An antibody Fv against a bacterial AsnC/Lrp ligand binding domain

The binder covered a patch on a bacterial target, the transcription regulator AsnC/Lrp ligand binding domain-containing protein. The patch took in an alanine-rich helix, the loop after it, the end of a second helix and a neighboring strand, with aspartates set among mostly nonpolar side chains. All structures and binding changes described here were computed, and none was checked by measurement.

Target sequence: MAVTAWVLVQTEIGHARAVADAIAAADYDRVRVLCADTVTGPHDIIARFEGDDLDAISSAVENVVSNVGGVQNTVTCLSMWVG

Starting Fv: VH: QVQLVQSGAEVKKPGASVKVSCKASGYTFTEYKMSWVRQAPGQGLEWMGVITPRGSTVYAQKLQGRVTMTTDTSTSTAYMELRSLRSDDTAVYYCARQEKGALDVWGQGTTVTVSS VL: DIQMTQSPSSLSASVGDRVTITCRASEDIGKRLSWYQQKPGKAPKLLIYAASTLQTGVPSRFSGSGSGTDFTLTISSLQPEDFATYYCQQGGYIFTFGQGTKLEIK

Computed backbone of the complex, before any changes:
């Protein structure tokens, strides 16, 4: 059963679009990005991920998303009602 | 069968633009990213950038500001436009489907020649 | 940007030889490394992805190994159709190719 998560990202000022594009385009092991949108509010980006399991989501955030230039921090919110 | 078919060869003068098309068939176009790669005569492969199904793009830093990648999902076609052409942009340009961090299906290539 | 350095730049070998080509990344890329074969006048062909996973339809004499920064492509018994140029490629949010290794018949 696939796991869905939303990853909230704060970026360096002026980098939100570039970071969102990089998150959307990156290669992930056992994860795919459903979307990565720039948003208003306390975070600059909301990205939706679908992964094989929790370890896949955690690895994608720690090893790929967090290493994109311009990322300052991330918060991962697991979906509770995945169909 | 999965196939990428590119537009024909182009001859351009310095300062002009070129737009290469890449028509996909045999798979669901909106499920895969598309990379563009070029190869100057006698040289190695140079990644130019990628476009996602939703239209997000990442370009090689060397080409930032001169390249635009787009898609038309109604025709399953990807496009790469390179502006302000120079003689060192002479190359074969490939589209390639991106999967698992790799380029698993390649177009036949489009030769672009930039000469005075 | 992550730089990919291949060694050697070229080599000559005979049919039946065991051939090893190496690729070094300027920083740790985990297993996000692919290998391609390109024959003159043709598009590149994917051989191996994720450092060691053989692409469908690629002969088993091709194998890949490594993780982190050091990777190898091995051809266990060289065949006439294997004379080509080989490229490694790292795959994160940007892609980078090595400069290529030309494999010629001796």
């Amino acid at each position: 059963m696939a796991v869905t998560a939303w990853v909230l990202v704060q970026t360096e000022i002026g980098h939100a679009r570039a970071v969102a594009d990089a998150i959307a385009a990156a290669d992930y092991d056992r994860v795919r990005v459903l979307c990565a949108d720039t948003v208003t509010g306390p975070h600059d980006i909301i990205a939706r991920f679908e992964g094989d399991d929790l370890d896949a989501i955690s690895s994608a955030v720690e090893n790929v998303v967090s290493n994109v230039g311009g990322v300052q921090n991330t918060v991962t919110c697991l979906s509770m009602w995945v169909g | 069968q999965v196939q990428l078919v590119q537009s024909g060869a182009e001859v351009k003068k310095p300062g002009a633009s070129v737009k290469v098309s890449c028509k996909a068939s045999g798979y669901t176009f909106t499920e895969y990213k598309m990379s563009w790669v070029r190869q100057a005569p006698g040289q190695g492969l140079e990644w130019m950038g990628v476009i996602t199904p939703r239209g997000s793009t990442v370009y090689a830093q060397k080409l930032q500001g001169r390249v635009t990648m787009t898609t038309d999902t109604s025709t399953s076609t990807a496009y790469m436009e390179l502006r302000s052409l120079r003689s060192d942009d002479t190359a074969v340009y490939y589209c390639a489907r991106q999967e698992k961090g790799a380029l698993d299906v390649w177009g036949q290539g489009t030769t672009v020649t930039v000469s005075s | 940007d992550i730089q990919m350095t291949q060694s050697p730049s070229s080599l000559s070998a005979s049919v039946g030889d065991r051939v090893t080509i190496t690729c070094r990344a300027s920083e740790d890329i985990g297993k996000r490394l692919s290998w391609y074969q390109q024959k003159p006048g043709k598009a590149p062909k994917l051989l191996i992805y994720a450092a060691s996973t053989l692409q469908t339809g690629v002969p088993s004499r091709f194998s890949g190994s490594g993780s982190g920064t050091d990777f190898t492509l091995t051809i266990s018994s060289l065949q006439p159709e294997d004379f080509a140029t080989y490229y490694c490629q790292q795959g994160g949010y940007i892609f980078t190719f090595g400069q290529g290794t030309k494999l010629e018949i001796k």

Binder residues carry H: or L: for the heavy or light chain and are numbered sequentially along each, while target residues have no prefix. At the start, H:K33 hydrogen-bonded to the backbone of A24, A25 and A26. CDR-H2 lay along the first helix and reached D37 on the strand, and CDR-H3 and CDR-L3 met at D27. Each variant was built on the incumbent, the best design up to that point.

The first substitution was Y to K at position L:93 in CDR-L3, where the tyrosine rested against A22, A26 and V68. Relative to the incumbent, the model suggested that it disfavored complex formation. The variant could not be placed reliably, but a charge was probably a poor match for those nonpolar neighbors.

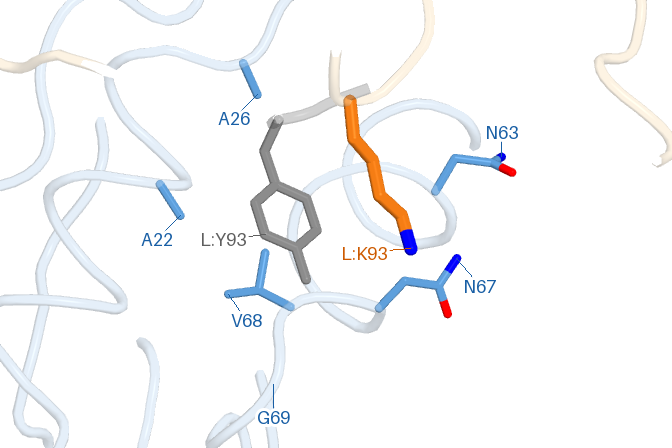
Y to K at L:93 near A22, A26 and V68, with the old side chain in gray, the new one in orange and target residues in blue. Throughout, dashed lines are the polar contacts of just the one model drawn; the text goes by what most predictions agree on, which may be fewer bonds.

S to N at position H:56 in CDR-H2 replaced a serine that touched and hydrogen-bonded to D21. This variant was a keeper, predicted to bind better, and became the incumbent. The asparagine held on to D21 and also reached A24, while H:Q98 came against D27. The longer amide likely covered more of the helix without giving up the hydrogen bond.

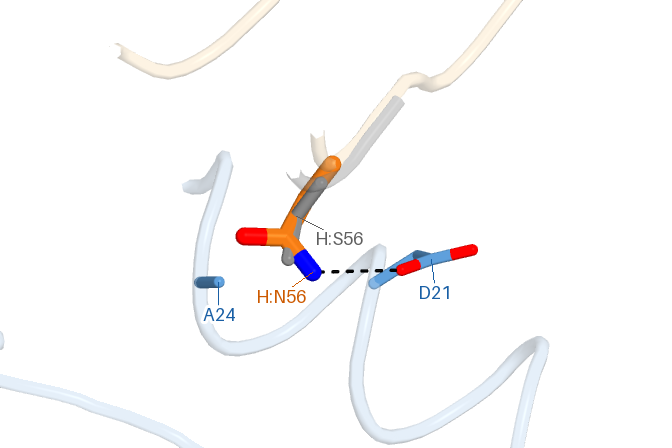
S to N at H:56, with D21 and A24.

D to N at position H:104 in CDR-H3 altered a residue with no lasting target contact. Set against the incumbent, the variant was a roughly equivalent binder in the prediction. The asparagine also stayed clear of the target, although the H:G101 backbone bonded to D27. The charge removed was probably too distant to matter.

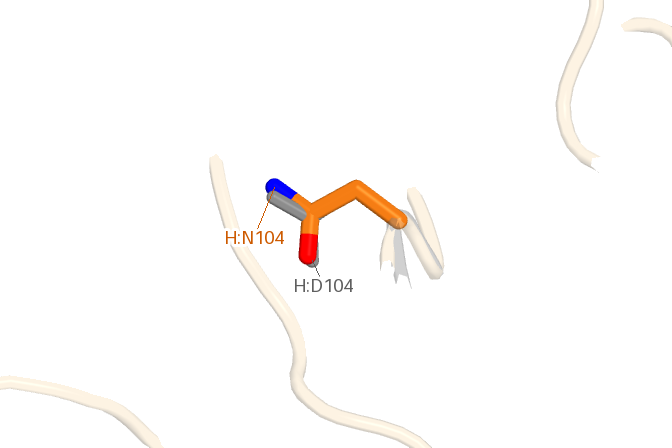
D to N at H:104, with the old binder laid onto the new pose and no target residue close enough to draw.

N to R at position H:56 was combined with Y to N at position L:93, replacing the residues that met D21 and A24, and A22, A26 and V68, respectively. Predicted affinity fell far below the incumbent's. No trustworthy pose emerged. An oversized arginine or the loss of nonpolar cover could have been responsible, and the two could not be separated.

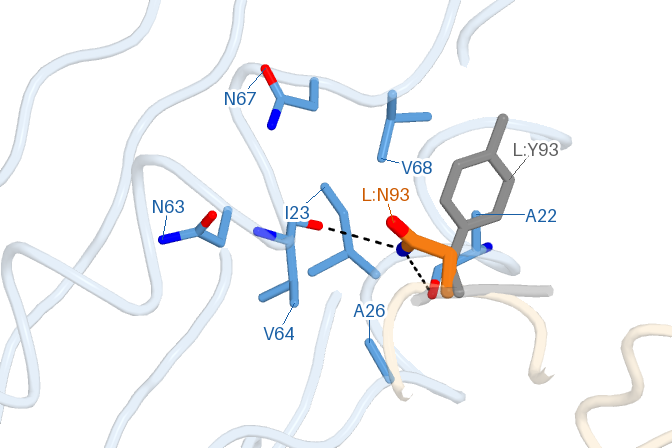
Y to N at L:93, with A22, A26, V68 and their neighbors.

Y to K at position L:93 was then tried on the incumbent carrying H:N56, again removing the ring beside A22, A26 and V68. Its computed binding was judged worse. The lysine hydrogen-bonded to the N67 backbone, L:R32 met Y28, and H:V58 left A22. That polar bond apparently did not pay for uncovering the nonpolar patch.

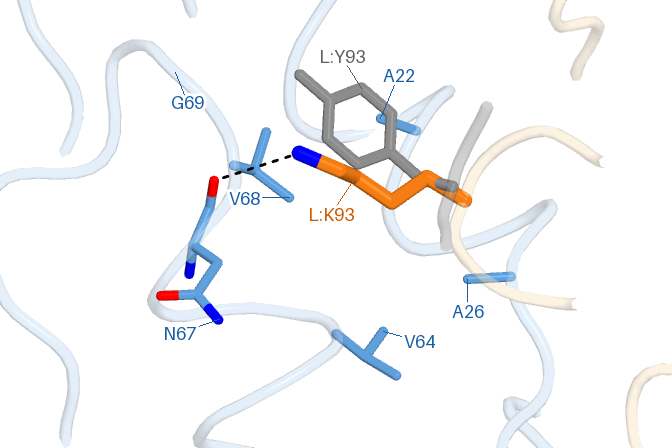
Y to K at L:93, with A22, A26, N67 and V68.

G to F at position L:92 in CDR-L3 replaced a glycine that only grazed D27 in the incumbent. The model indicated that it strongly favored complex formation, and the variant became the incumbent. The ring settled against A26, V64, N67 and V68. H:V58 shifted from A22 and A25 to D21, H:G101 bonded to D27, and H:Q98 lay less closely against that aspartate. The phenylalanine probably filled a largely hydrophobic hollow between the helices that glycine had left empty.

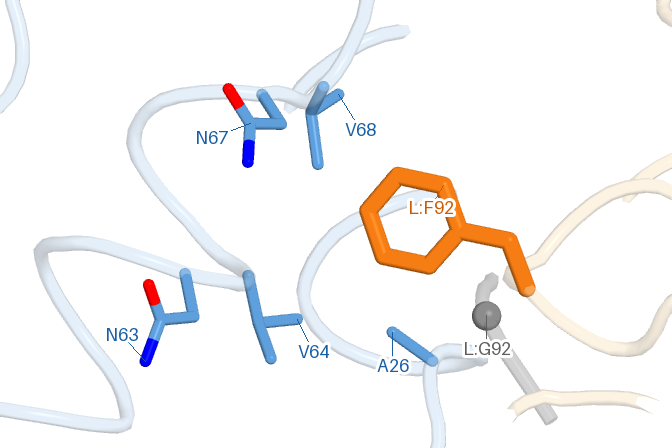
G to F at L:92, with A26, V64, N67 and V68.

F to M at position L:92 came with Y to V at position L:93. The phenylalanine had occupied that hollow, and the tyrosine had touched A22, A25, A26 and V68 and bonded to the G69 backbone. The prediction was no real gain and no real loss, so the incumbent stayed. Methionine made no persistent contact, valine kept A22 and A26, and L:R32 bonded to the D27 backbone. Both replacements were nonpolar, but the contacts did not explain why losing so much cost so little.

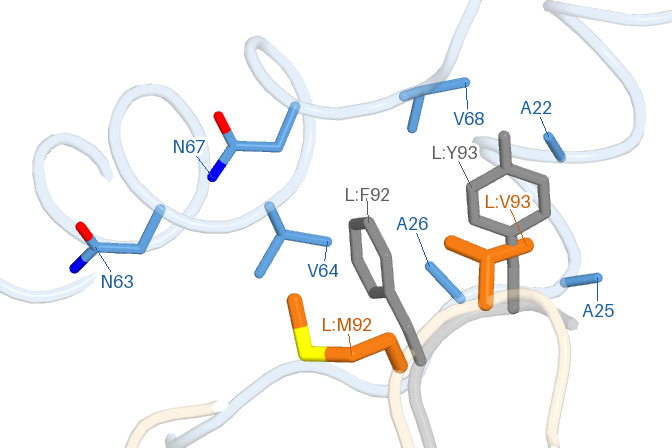
F to M at L:92 and Y to V at L:93, with A22, A26, V64 and V68.

Q to R at position H:98 in CDR-H3 replaced a glutamine hydrogen-bonded to D27. Set against the incumbent, the variant was predicted to be a weaker binder. The arginine formed a salt bridge with D27 and bonded to the A25 backbone, but H:G101 lost its bond to D27 and L:Y93 left V68. In this loop, fitting the larger side chain may have cost more than the charge pair returned.

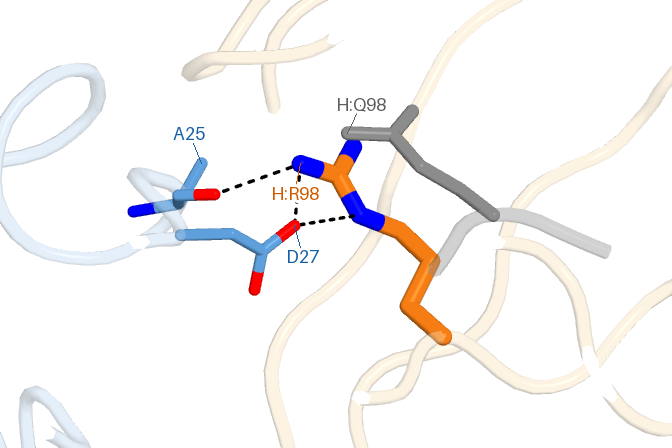
Q to R at H:98, with A25 and D27.

T to S at position H:57, a CDR-H2 residue that just brushed D21, was paired with Y to L at position L:93, whose ring lay across A22, A25, A26 and V68. Modelled affinity about matched the incumbent's, and neither substitution was kept. Serine stayed marginal and leucine touched only A26, while H:V58 reached A22 and L:R32 bonded to the D27 backbone. As with valine, this suggested that an aliphatic side chain could serve at L:93.

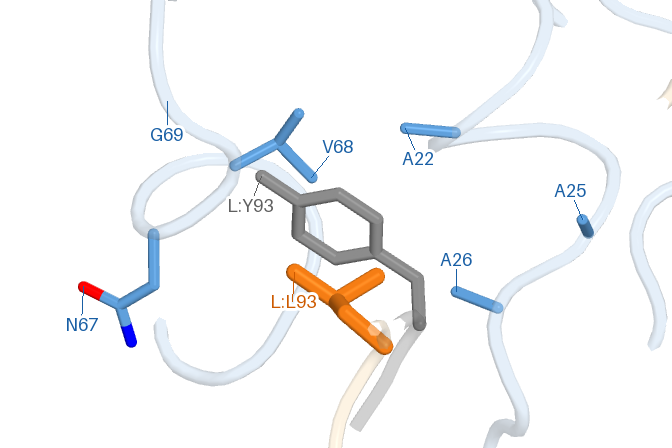
Y to L at L:93, with A22, A25, A26 and V68.

F to Y at position L:92 and Y to S at position L:93 together changed the rings covering V64, N67 and V68 and the helix alanines. The variant's predicted binding was judged worse than the incumbent's. The new tyrosine only skimmed D27 and V64, serine kept just A26, and H:V58 met A25. Hydroxyls probably suited this nonpolar surface poorly, though either substitution could have caused the loss.

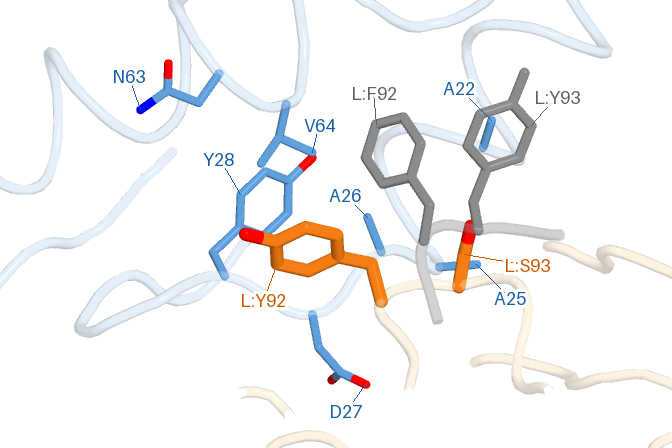
F to Y at L:92 and Y to S at L:93, with A26, D27 and V64.

F to Y at position L:95 in CDR-L3 altered a ring in faint contact with D27. In the model it seemed to leave complex formation essentially unaffected, and the incumbent stood. The tyrosine gained a hydrogen bond to D27, which perhaps only replaced one that the aspartate would otherwise make with water.

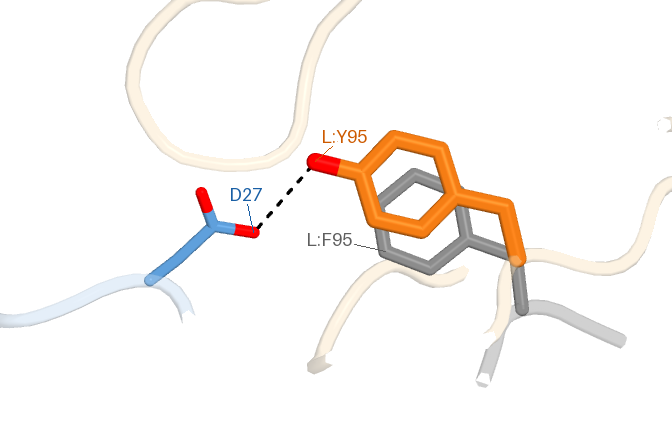
F to Y at L:95, with D27.

V to N at position H:50 in CDR-H2 replaced a valine that lightly touched A25. This variant was dropped, being predicted to bind far worse. It yielded no dependable pose, and so slight an original contact could not explain the loss. The valine may have supported the surrounding binding loops.

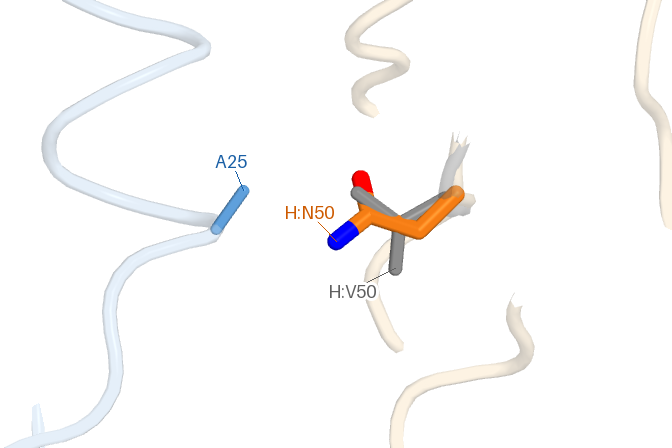
V to N at H:50, laid onto the earlier design's pose, with A25.

V to Y at position H:50, at the edge of A25, was combined with F to K at position L:92, which faced A26, V64, N67 and V68. Set against the incumbent, the variant was computed to be a far weaker binder. Its position on the target was again uncertain. Crowding at H:50 and a charge in the hydrophobic hollow were both plausible causes.

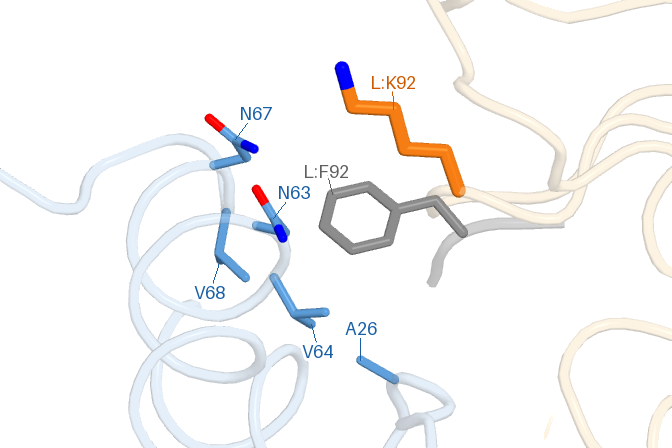
F to K at L:92, laid onto the earlier design's pose, with A26, V64, N67 and V68.

Q to R at position H:98 returned with A to G at position H:102, also in CDR-H3. The glutamine had bonded to D27, and the alanine had no stable target contact. Predicted affinity increased, and the variant became the incumbent. The arginine again bonded to the A25 backbone and formed the D27 salt bridge, now also lying against that residue. L:R32 bonded to N67, H:G101 lost its bond to D27, and the new glycine stayed off the target. Since the arginine alone had fared worse, the glycine probably supplied the room or flexibility it needed. Glycine alone was not tested.

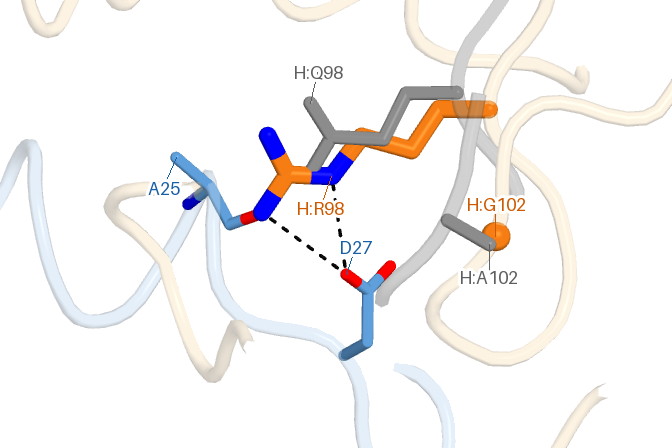
Q to R at H:98 and A to G at H:102, with A25 and D27.

R to K at position H:54 in CDR-H2 came with F to Y at position L:92. The arginine had leaned on C35 and formed a salt bridge with D37, and the phenylalanine now spanned A26 to Y28, N63, V64, N67 and V68. Computed binding was judged worse than the incumbent's. Lysine bonded to the L34 backbone instead, and tyrosine touched V64 and bonded to the N63 backbone. L:Y93 gained a bond to G69, but H:R98 loosened and L:R32 released N67. The lost salt bridge and reduced ring contact may both have contributed.

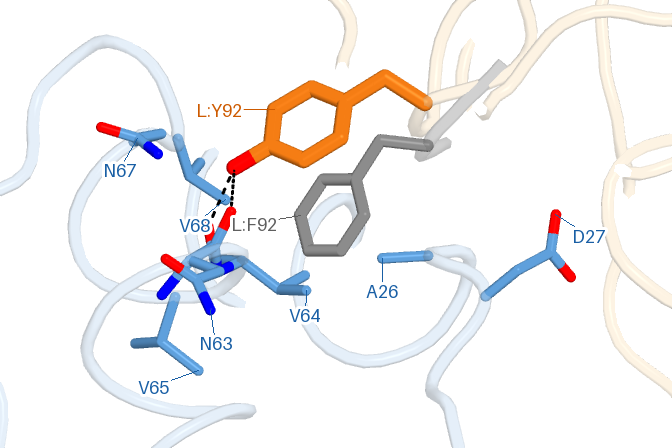
F to Y at L:92, with N63, V64 and their neighbors.

R to Y at position H:54 changed only the residue meeting C35 and D37. The model suggested that it strongly disfavored complex formation. Tyrosine rested on L34, while H:K33 lost its bond to A25, H:R98 lay less closely on D27, and L:R32 released N67. The D37 salt bridge, also missing with lysine, likely anchored this edge of the interface.

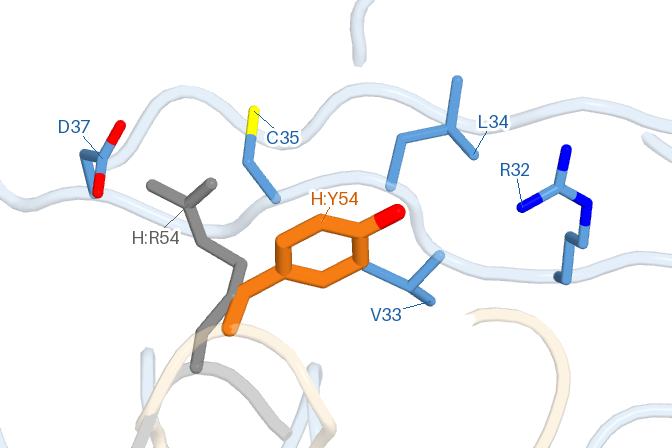
R to Y at H:54, with L34, C35 and D37.

F to P at position L:92 replaced the ring in the hollow, at a residue whose backbone also bonded to that of D27. This variant was dropped, with far worse predicted binding. Proline kept the backbone bond but otherwise touched only V64. L:R32 met Y28, H:K33 lost its bond to A25, and H:R98 lost its salt bridge to D27. The short, rigid residue probably left the hollow open and altered how the Fv sat.

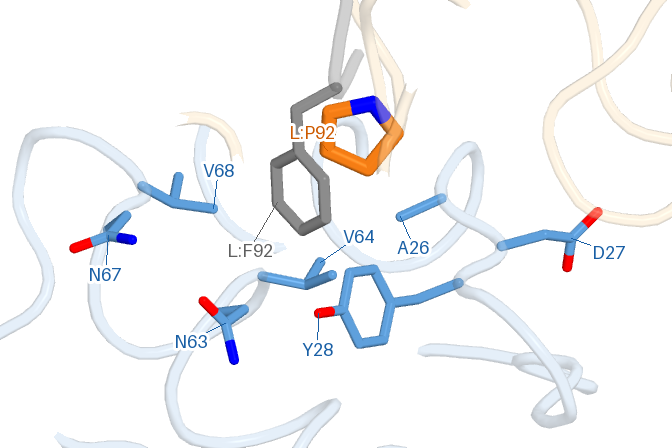
F to P at L:92, with D27, V64 and their neighbors.

The best design carried S to N at H:56, Q to R at H:98, A to G at H:102 and G to F at L:92. It was predicted to bind far better than the starting Fv, with a confidently modelled interface.

Final Fv: VH: QVQLVQSGAEVKKPGASVKVSCKASGYTFTEYKMSWVRQAPGQGLEWMGVITPRGNTVYAQKLQGRVTMTTDTSTSTAYMELRSLRSDDTAVYYCARREKGGLDVWGQGTTVTVSS VL: DIQMTQSPSSLSASVGDRVTITCRASEDIGKRLSWYQQKPGKAPKLLIYAASTLQTGVPSRFSGSGSGTDFTLTISSLQPEDFATYYCQQGFYIFTFGQGTKLEIK

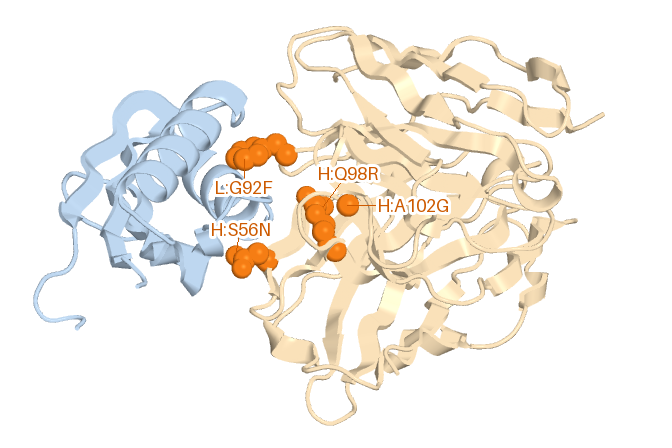
The whole final complex, with the target in pale blue, the binder in pale orange and side chains differing from the start as orange spheres.

The predictions favored nonpolar cover over the helices, flanked by partners for the target's aspartates. Phenylalanine at L:92, against A26, V64 and V68, gave the largest gain, and L:93 suited tyrosine or another hydrophobic side chain over A22 and A26. Methionine at L:92 with valine at L:93 broke even. D21 was best met by asparagine at H:56, D37 by arginine at H:54, and D27 by arginine at H:98, provided H:102 was glycine. H:K33, never varied, also paired with D27 and held the A25 and A26 backbone.

The predictions argued against glycine or proline at L:92, lysine at L:93, tyrosine at H:54 and asparagine in place of H:V50. Other polar replacements in the L:92 and L:93 pair also fared poorly, though only in combinations. An added hydrogen bond or salt bridge did not by itself ensure better predicted binding.